# Designing a minibinder against a Bacteroidota thiol:disulfide interchange protein

Target sequence: MKRIITLALLITSSVFTFAQDETKVKLPDISLRNLYGETINIQDYGKNDKITILSFWATWCTHCKKELTNINEIYEDWVDEFGVELIAISIDNARNAAKVKPFSDGLGLEFEVLLDSNEELKRAMNVTNIPFTYIIDKSGNIVYKHQGYAEGDEYEIEDKLVELNK

Starting binder, 67 residues: NREEIYDFMEQIIDALADFAENGQGAQRQLEDMLEYLQEEAEEEGDPEIMRMTEALVLMYEMIAAAQ

Co-folded model of the target and the binder:
């Protein structure tokens, strides 16, 4: 009886704490360059009436490339159905940043690609290992995160998009 | 080039340290990094780079076996 009451209190306290904290994890005030040299502020995602997927990757990351190419096959359907945009955040360092554009072109990626060459965004968002995926709702709140990729994980993302599209 | 390969080796050394301390959360990323390094080292063809690459793979295998 004491252990059941203690567990219920801890669960209730955790749920209550989350319910009282209006500050879901928010996007940081960080600007990155795209592959064309344009400056994009990350906080603009979540103010554009779209669901945003942030996908952290690098040209050396085999699992990232597999994830992005599999998503790319169904991405047009996601855009049409959910009004989503995917933003691919490269963590390739400054020495390798010049390779990111031709590499993305060679994969046929249709995503916006941003360069996080100094890993400022990666650190600010507590991304440890790639691939790493965030989903941002239309209010700018982070509502999903996932580290890693196995074949078919893109359909967990789709399930989340269905949920958010209500 | 050689400078890019040496820079990437430094990133792998940091990832090996992280894997040794924090376990399997970093393992797949580190395996991807090592695979990439092996391909780049073979394309470069420098014997010193290839020996260093082999040493890093052996370090990974030792850490993985200890996990």
């Amino acid at each position: 009886m004491k252990r059941i009451i203690t567990l219920a209190l801890l669960i209730t306290s955790s749920v209550f704490t989350f319910a009282q904290d209006e500050t879901k994890v928010k996007l940081p005030d960080i600007s990155l360059r795209n592959l064309y040299g344009e400056t994009i502020n990350i906080q603009d995602y979540g103010k554009n009436d779209k669901i945003t997927i942030l996908s952290f990757w690098a040209t050396w990351c085999t699992h990232c490339k597999k994830e992005l190419t599999n998503i790319n096959e169904i991405y047009e359907d996601w855009v049409d159905e959910f009004g989503v945009e995917l933003i691919a955040i490269s963590i390739d360092n400054a020495r390798n940043a010049a390779k990111v554009k031709p590499f993305s072109d060679g994969l046929g990626l249709e995503f916006e690609v941003l360069l996080d060459s100094n890993e400022e965004l990666k650190r600010a968002m507590n991304v440890t290992n790639i691939p790493f995926t965030y989903i941002i709702d239309k209010s700018g709140n982070i509502v999903y995160k996932h580290q890693g990729y196995a074949e078919g994980d893109e359909y967990e993302i789709e399930d989340k998009l269905v949920e958010l599209n209500k | 080039n050689r400078e890019e390969i040496y820079d990437f080796m430094e990133q792998i050394i940091d990832a090996l340290a992280d894997f040794a301390e924090n376990g399997q959360g970093a393992q797949r990323q580190l395996e991807d990094m090592l695979e990439y390094l092996q391909e780049e080292a073979e394309e470069e063809g420098d014997p010193e780079i290839m020996r260093m690459t082999e040493a890093l793979v052996l370090m990974y295998e030792m850490i993985a076996a200890a996990q």

All structures, and whether each change helped or hurt binding, were predicted by computation and not checked experimentally.

## Round 1: F8L, Q29E, Y36F

With F8L, Q29E and Y36F, the binder ranked lower than the starting design. All three positions still packed against target Trp60. In helix 2, Glu29 kept the hydrogen bond that Gln29 had made to the target's Ile130 backbone but lost the one to Asn129. That loss may have contributed, although no replacement was tested alone.

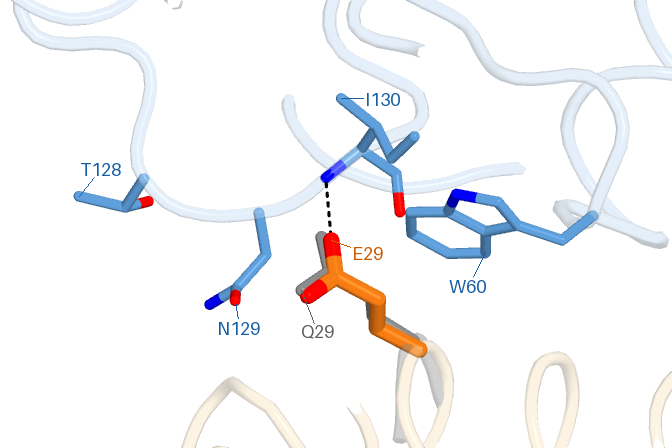
Q29E beside target Trp60, Thr128, Asn129 and Ile130, with the old side chain gray, the new one orange and target residues blue. Only one of the repeated predictions is pictured each time, with dashes for its possible hydrogen bonds; only those that persist from model to model count as bonds in the text.

## Round 2: F8Y, A26I

F8Y and A26I were predicted to destabilize the complex severely, and no reliable binding mode emerged. Phe8, in helix 1, had rested on target Trp60, while Ala26, in the following loop, had grazed target Asn129. Either the added hydroxyl or the branched loop residue could have been hard to accommodate.

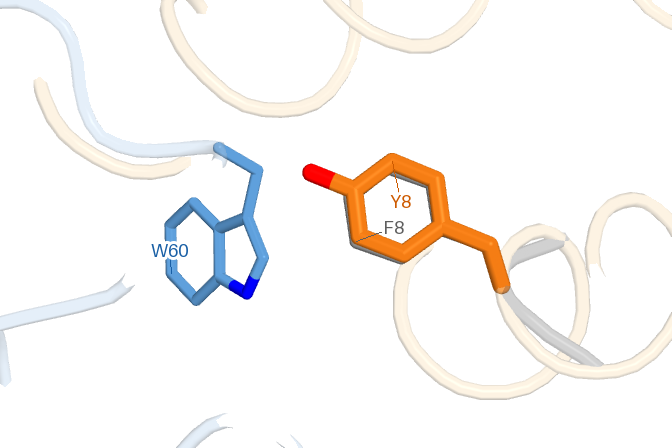
F8Y near target Trp60, with the variant superimposed on the earlier pose.

## Round 3: G25P, R28N, Q29E, Q38M

The modelled interface improved with G25P, R28N, Q29E and Q38M, and this became the working design. Gly25 had made a backbone hydrogen bond to target Asn129; Pro25 instead packed against Asn129 and Gln147, and its ring may have stiffened the loop. Like Arg28 before it, Asn28 only brushed target His63, and position 38 stayed off the interface. This time Glu29 preserved both hydrogen bonds of Gln29, so glutamate itself did not rule out the Asn129 bond.

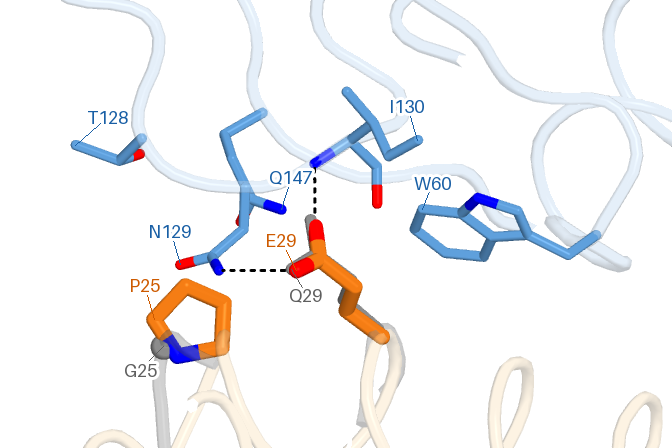
Q29E and G25P with target Trp60, Thr128, Asn129, Ile130 and Gln147.

## Round 4: A15K, A26G, E42R

Adding A15K, A26G and E42R was predicted to stabilize the complex, and all three were carried forward. Ala15, in helix 1, had made no lasting contact. The longer Lys15 hydrogen-bonded to target Asn129 and the Thr128 backbone, which perhaps outweighed the like charge of nearby target Lys122. Gly26 still grazed Asn129, and position 42 remained out of contact.

Elsewhere, the binder's Pro25 exchanged its packing on Asn129 for a backbone hydrogen bond to target Gln147, and Asn28 bonded to target His63 and the Tyr149 backbone. Glu4 lost a salt bridge to target Lys99, and Asp7 a hydrogen bond to target Asn93.

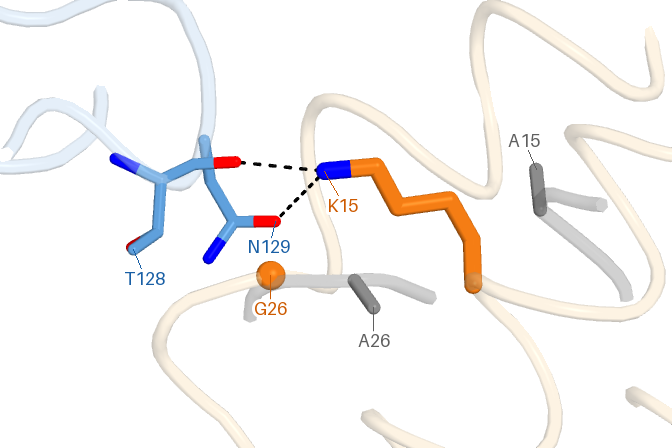
A15K and A26G beside target Thr128 and Asn129.

## Round 5: G26Q, E29W

The variant carrying G26Q and E29W ranked far below the working design and could not be placed with confidence. Glu29 had fitted against target Trp60, Asn129 and Ile130. A bulky indole may have overfilled that space, or Gln26 may have disturbed the loop.

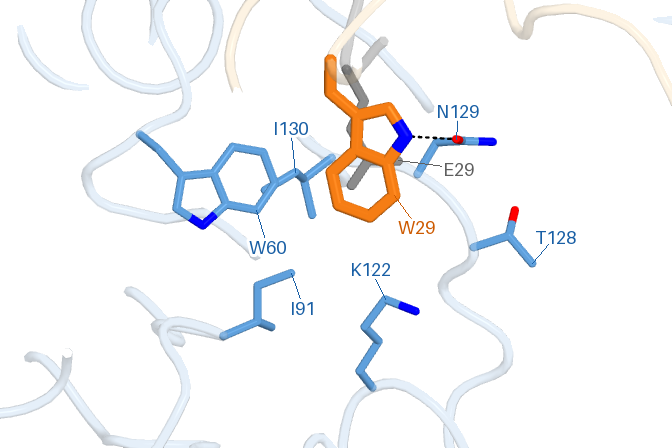
E29W among target Trp60, Ile91, Lys122, Thr128, Asn129 and Ile130.

## Round 6: E4R, M33Q, E35R

After E4R, M33Q and E35R, the modelled interface deteriorated sharply. Arg4 packed on target Arg95, as Glu4 had, and also on Asn96, but it brought a positive charge close to target Lys99. Gln33 put a polar amide against target Trp60 where methionine had offered a hydrophobic surface. Arg35 gained a hydrogen bond to target Thr62, while Asn28 lost both of its own. Charge repulsion and poorer packing plausibly outweighed the new contacts.

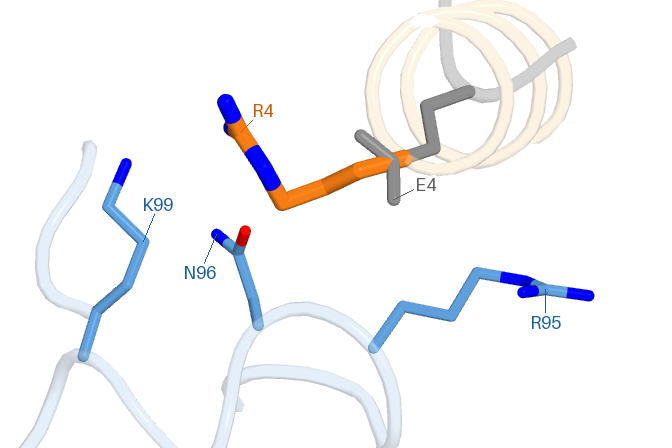
E4R beside target Arg95, Asn96 and Lys99.

## Round 7: E4H, D7P, N28H, E29K

Together, E4H, D7P, N28H and E29K ranked much lower and left the binding mode uncertain. Asp7 had formed a salt bridge with target Arg95; proline removed that charge and could have distorted helix 1. The other replacements altered side chains that had met target Arg95, His63 and Trp60, so no single cause could be assigned.

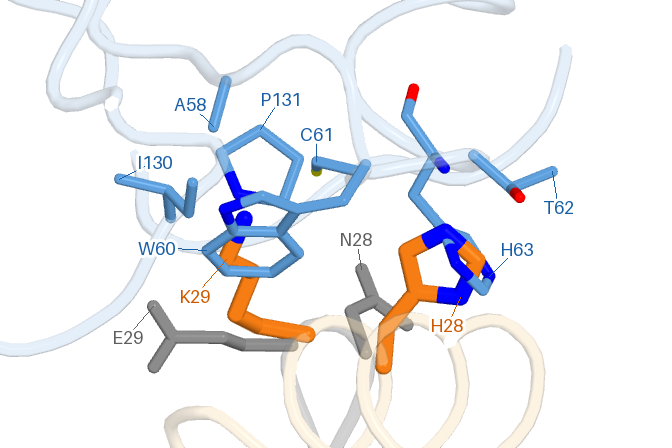
N28H and E29K near target Trp60, Cys61, Thr62, His63, Ile130 and Pro131, with the variant superimposed on the earlier pose.

## Round 8: E31R, E35Q

E31R and E35Q were predicted to destabilize the complex. The two helix 2 glutamates had only skimmed target His63 and Thr62, and neither successor held a contact. Farther away, Lys15 lost its hydrogen bond to target Asn129, and Pro25 its bond to target Gln147, though Glu29 regained one to the Ile130 backbone. The local contacts did not explain these shifts.

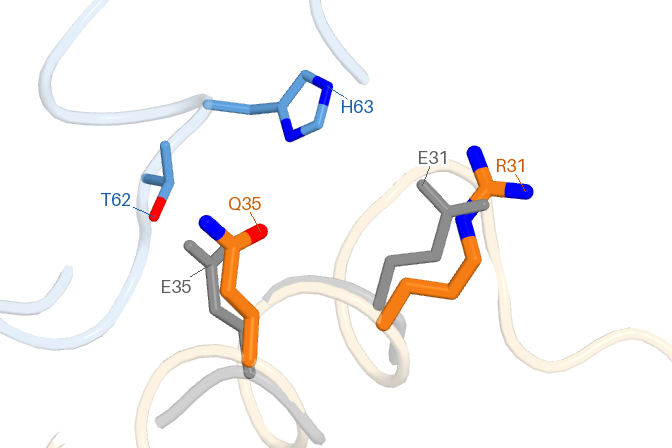
E35Q and E31R near target Thr62 and His63.

## Round 9: F8L, D18E, G26T

A large deterioration of the modelled interface followed F8L, D18E and G26T. Leu8 lost the packing of Phe8 on target Trp60. Glu18 hydrogen-bonded to target Asn129 and Thr26 packed against it, where their predecessors had made only glancing contact. These contacts did not readily explain so large a decline, although threonine may have strained a loop suited to glycine.

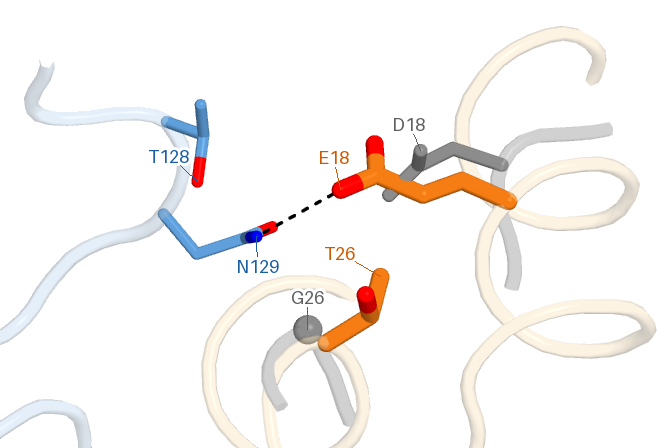
G26T and D18E beside target Thr128 and Asn129.

## Round 10: E3W, E29L

E3W with E29L ranked far lower, with no dependable placement on the target. Glu3 had lain at the edge of the positively charged target Arg95, and tryptophan removed a complementary charge. Leu29 could offer packing, but its side chain could not form the hydrogen bonds seen earlier at this position.

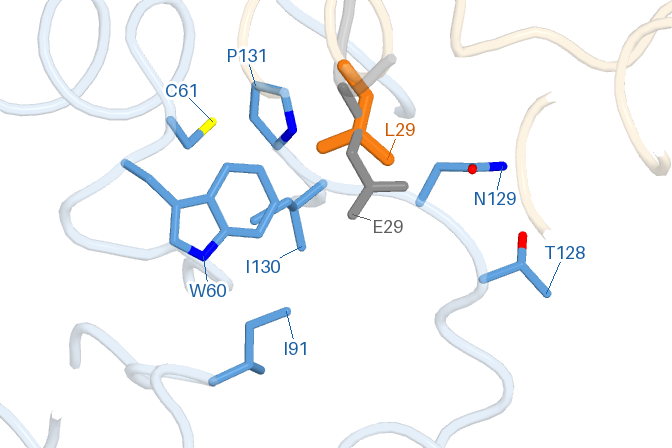
E29L near target Trp60, Cys61, Ile91, Asn129, Ile130 and Pro131, with the variant superimposed on the earlier pose.

## Round 11: E3Q, N28M, E31D, D32F

The combination of E3Q, N28M, E31D and D32F was predicted to destabilize the complex greatly, and the binder adopted a different pose. In helix 2, Asp32 had hydrogen-bonded to the target's Thr62 and His63 backbone and to the His63 side chain. Phe32 merely packed on Trp60 and His63. Met28 gave up the hydrogen bonds of Asn28 and lay against target Asn129, while Gln3 and Asp31 held no contact. Losing the polar anchors probably let the binder shift.

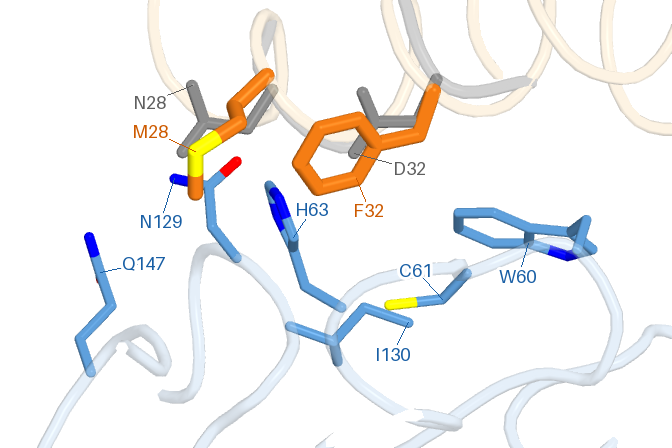
D32F and N28M with target Trp60, Cys61, His63, Asn129, Ile130 and Gln147, with the old binder superimposed on the new pose.

## Round 12: E4N, F8M, G26F, D32G

With E4N, F8M, G26F and D32G, the design ranked much lower and had no convincing pose. Glycine removed the carboxylate that had bonded to target Thr62 and His63, and it also tends to weaken helices. The lost charge near target Arg95, the altered partner for target Trp60 or the bulkier loop could have added to the damage.

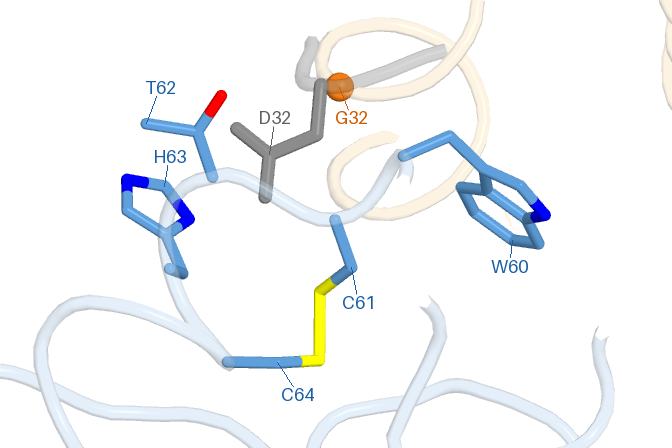
D32G beside target Trp60, Cys61, Thr62, His63 and Cys64.

## Round 13: F8V, Q11R

F8V and Q11R improved the modelled interface and entered the working design. Gln11, in helix 1, had made no lasting contact, whereas Arg11 formed a salt bridge with target Glu119 despite the nearby target Lys122. Val8 no longer reached target Trp60, so that contact was dispensable in this setting. Glu4 gained a salt bridge to target Arg95 and a hydrogen bond to Asn93, and Glu29 traded packing on target Asn129 for a bond to the Ile130 backbone. The new charge pairs offered a likely explanation, but neither replacement was isolated.

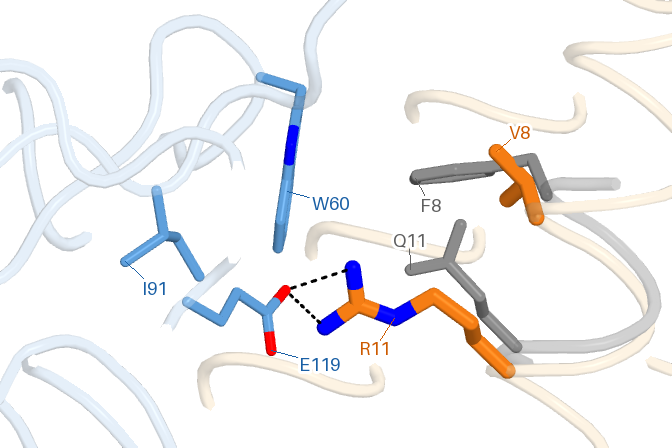
Q11R and F8V with target Trp60, Ile91 and Glu119.

## Round 14: R11Q, P25V, E29Q, E54R

R11Q, P25V, E29Q and E54R were predicted to be strongly destabilizing. Gln11 lost the salt bridge to target Glu119, Val25 lost the backbone bond to target Gln147, and Glu3 lost its salt bridge to target Arg95. Gln29 kept the contacts of Glu29, and position 54, in helix 3, stayed away from the target. The lost polar interactions were therefore the likelier cause.

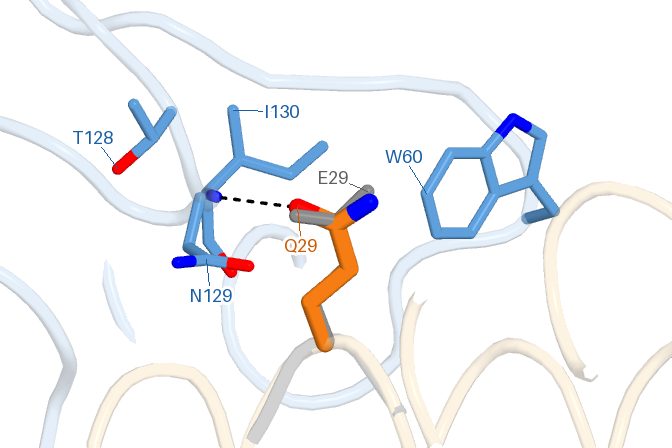
E29Q beside target Trp60, Thr128, Asn129 and Ile130.

## Round 15: G26L, D32N

The pair G26L and D32N ranked far lower and yielded no trustworthy pose. Asparagine is close to aspartate in size but neutral, so it may have been a poorer partner for the backbone NH groups of target Thr62 and His63. Leucine in place of the loop glycine could also have been responsible.

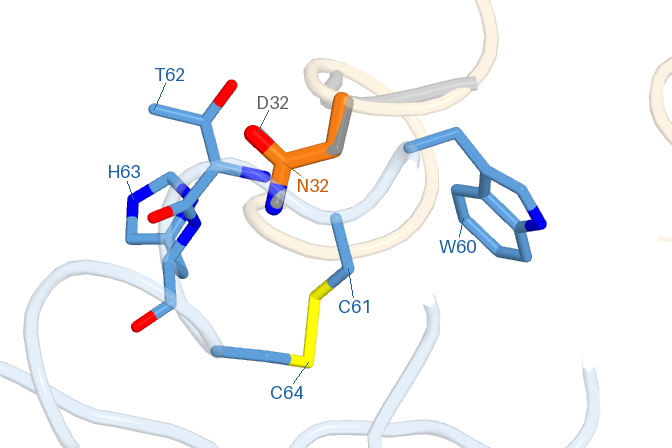
D32N near target Trp60, Cys61, Thr62, His63 and Cys64, with the variant superimposed on the earlier pose.

## Round 16: E4M, E29D

Under E4M and E29D, the modelled interface deteriorated so far that the pose became uncertain. Met4 could not reproduce the salt bridge from Glu4 to target Arg95 or its hydrogen bonds to Asn93 and Asn96. Asp29 kept the charge of glutamate but may have been too short to reach the target's Ile130 backbone.

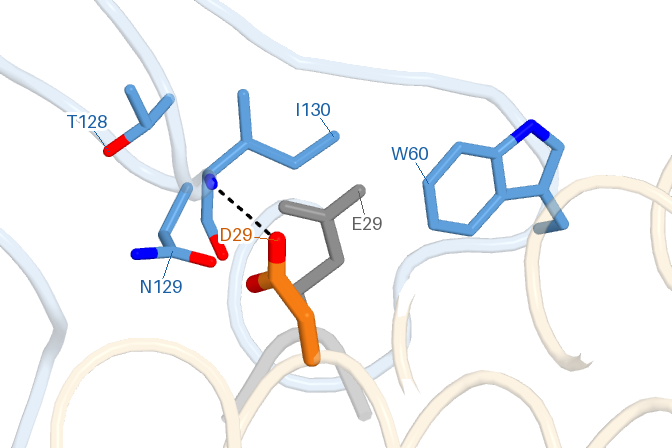
E29D beside target Trp60, Thr128, Asn129 and Ile130.

## The final design

The best design came from round 13 and carried F8V, Q11R, A15K, G25P, A26G, R28N, Q29E, Q38M and E42R. It ranked far higher than the starting binder, and its interface was predicted with confidence.

Final sequence: NREEIYDVMERIIDKLADFAENGQPGQNELEDMLEYLMEEAREEGDPEIMRMTEALVLMYEMIAAAQ

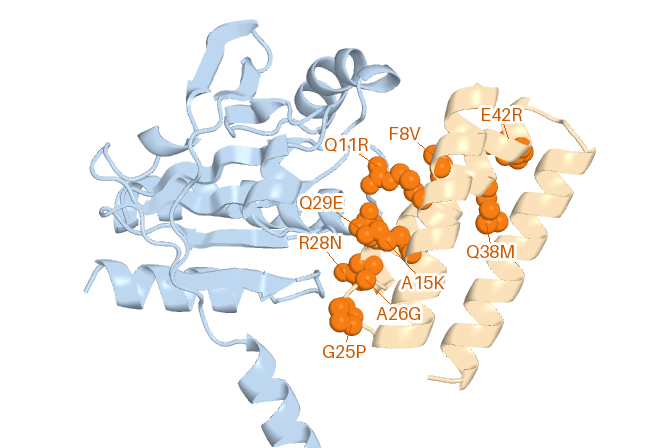
The whole final complex, with the target pale blue, the binder pale orange and side chains that differ from the start as orange spheres.

## What the predictions favor

Because replacements always came in groups, these preferences were inferred. On binder helix 1, the predictions favored acidic residues at positions 3, 4 and 7 facing target Arg95, arginine at 11 for target Glu119, and lysine at 15 for target Thr128 and Asn129. Position 8 did not need an aromatic ring. In the loop, they favored Pro25 beside target Gln147, followed by a small residue, with glycine in the best design.

On helix 2, they favored Asn28 for target His63 and Tyr149, glutamate or possibly glutamine at 29 for the target's Ile130 backbone, and Asp32 for target Thr62 and His63. The binder's Met33 and Tyr36 supplied packing against target Trp60, and Glu35 a hydrogen bond to Thr62.

The changes to avoid were those that recurred in much lower-ranked designs: replacing Asp32 or Glu4, putting anything larger than alanine at 26, and using a hydrophobic, positive or shorter side chain at 29.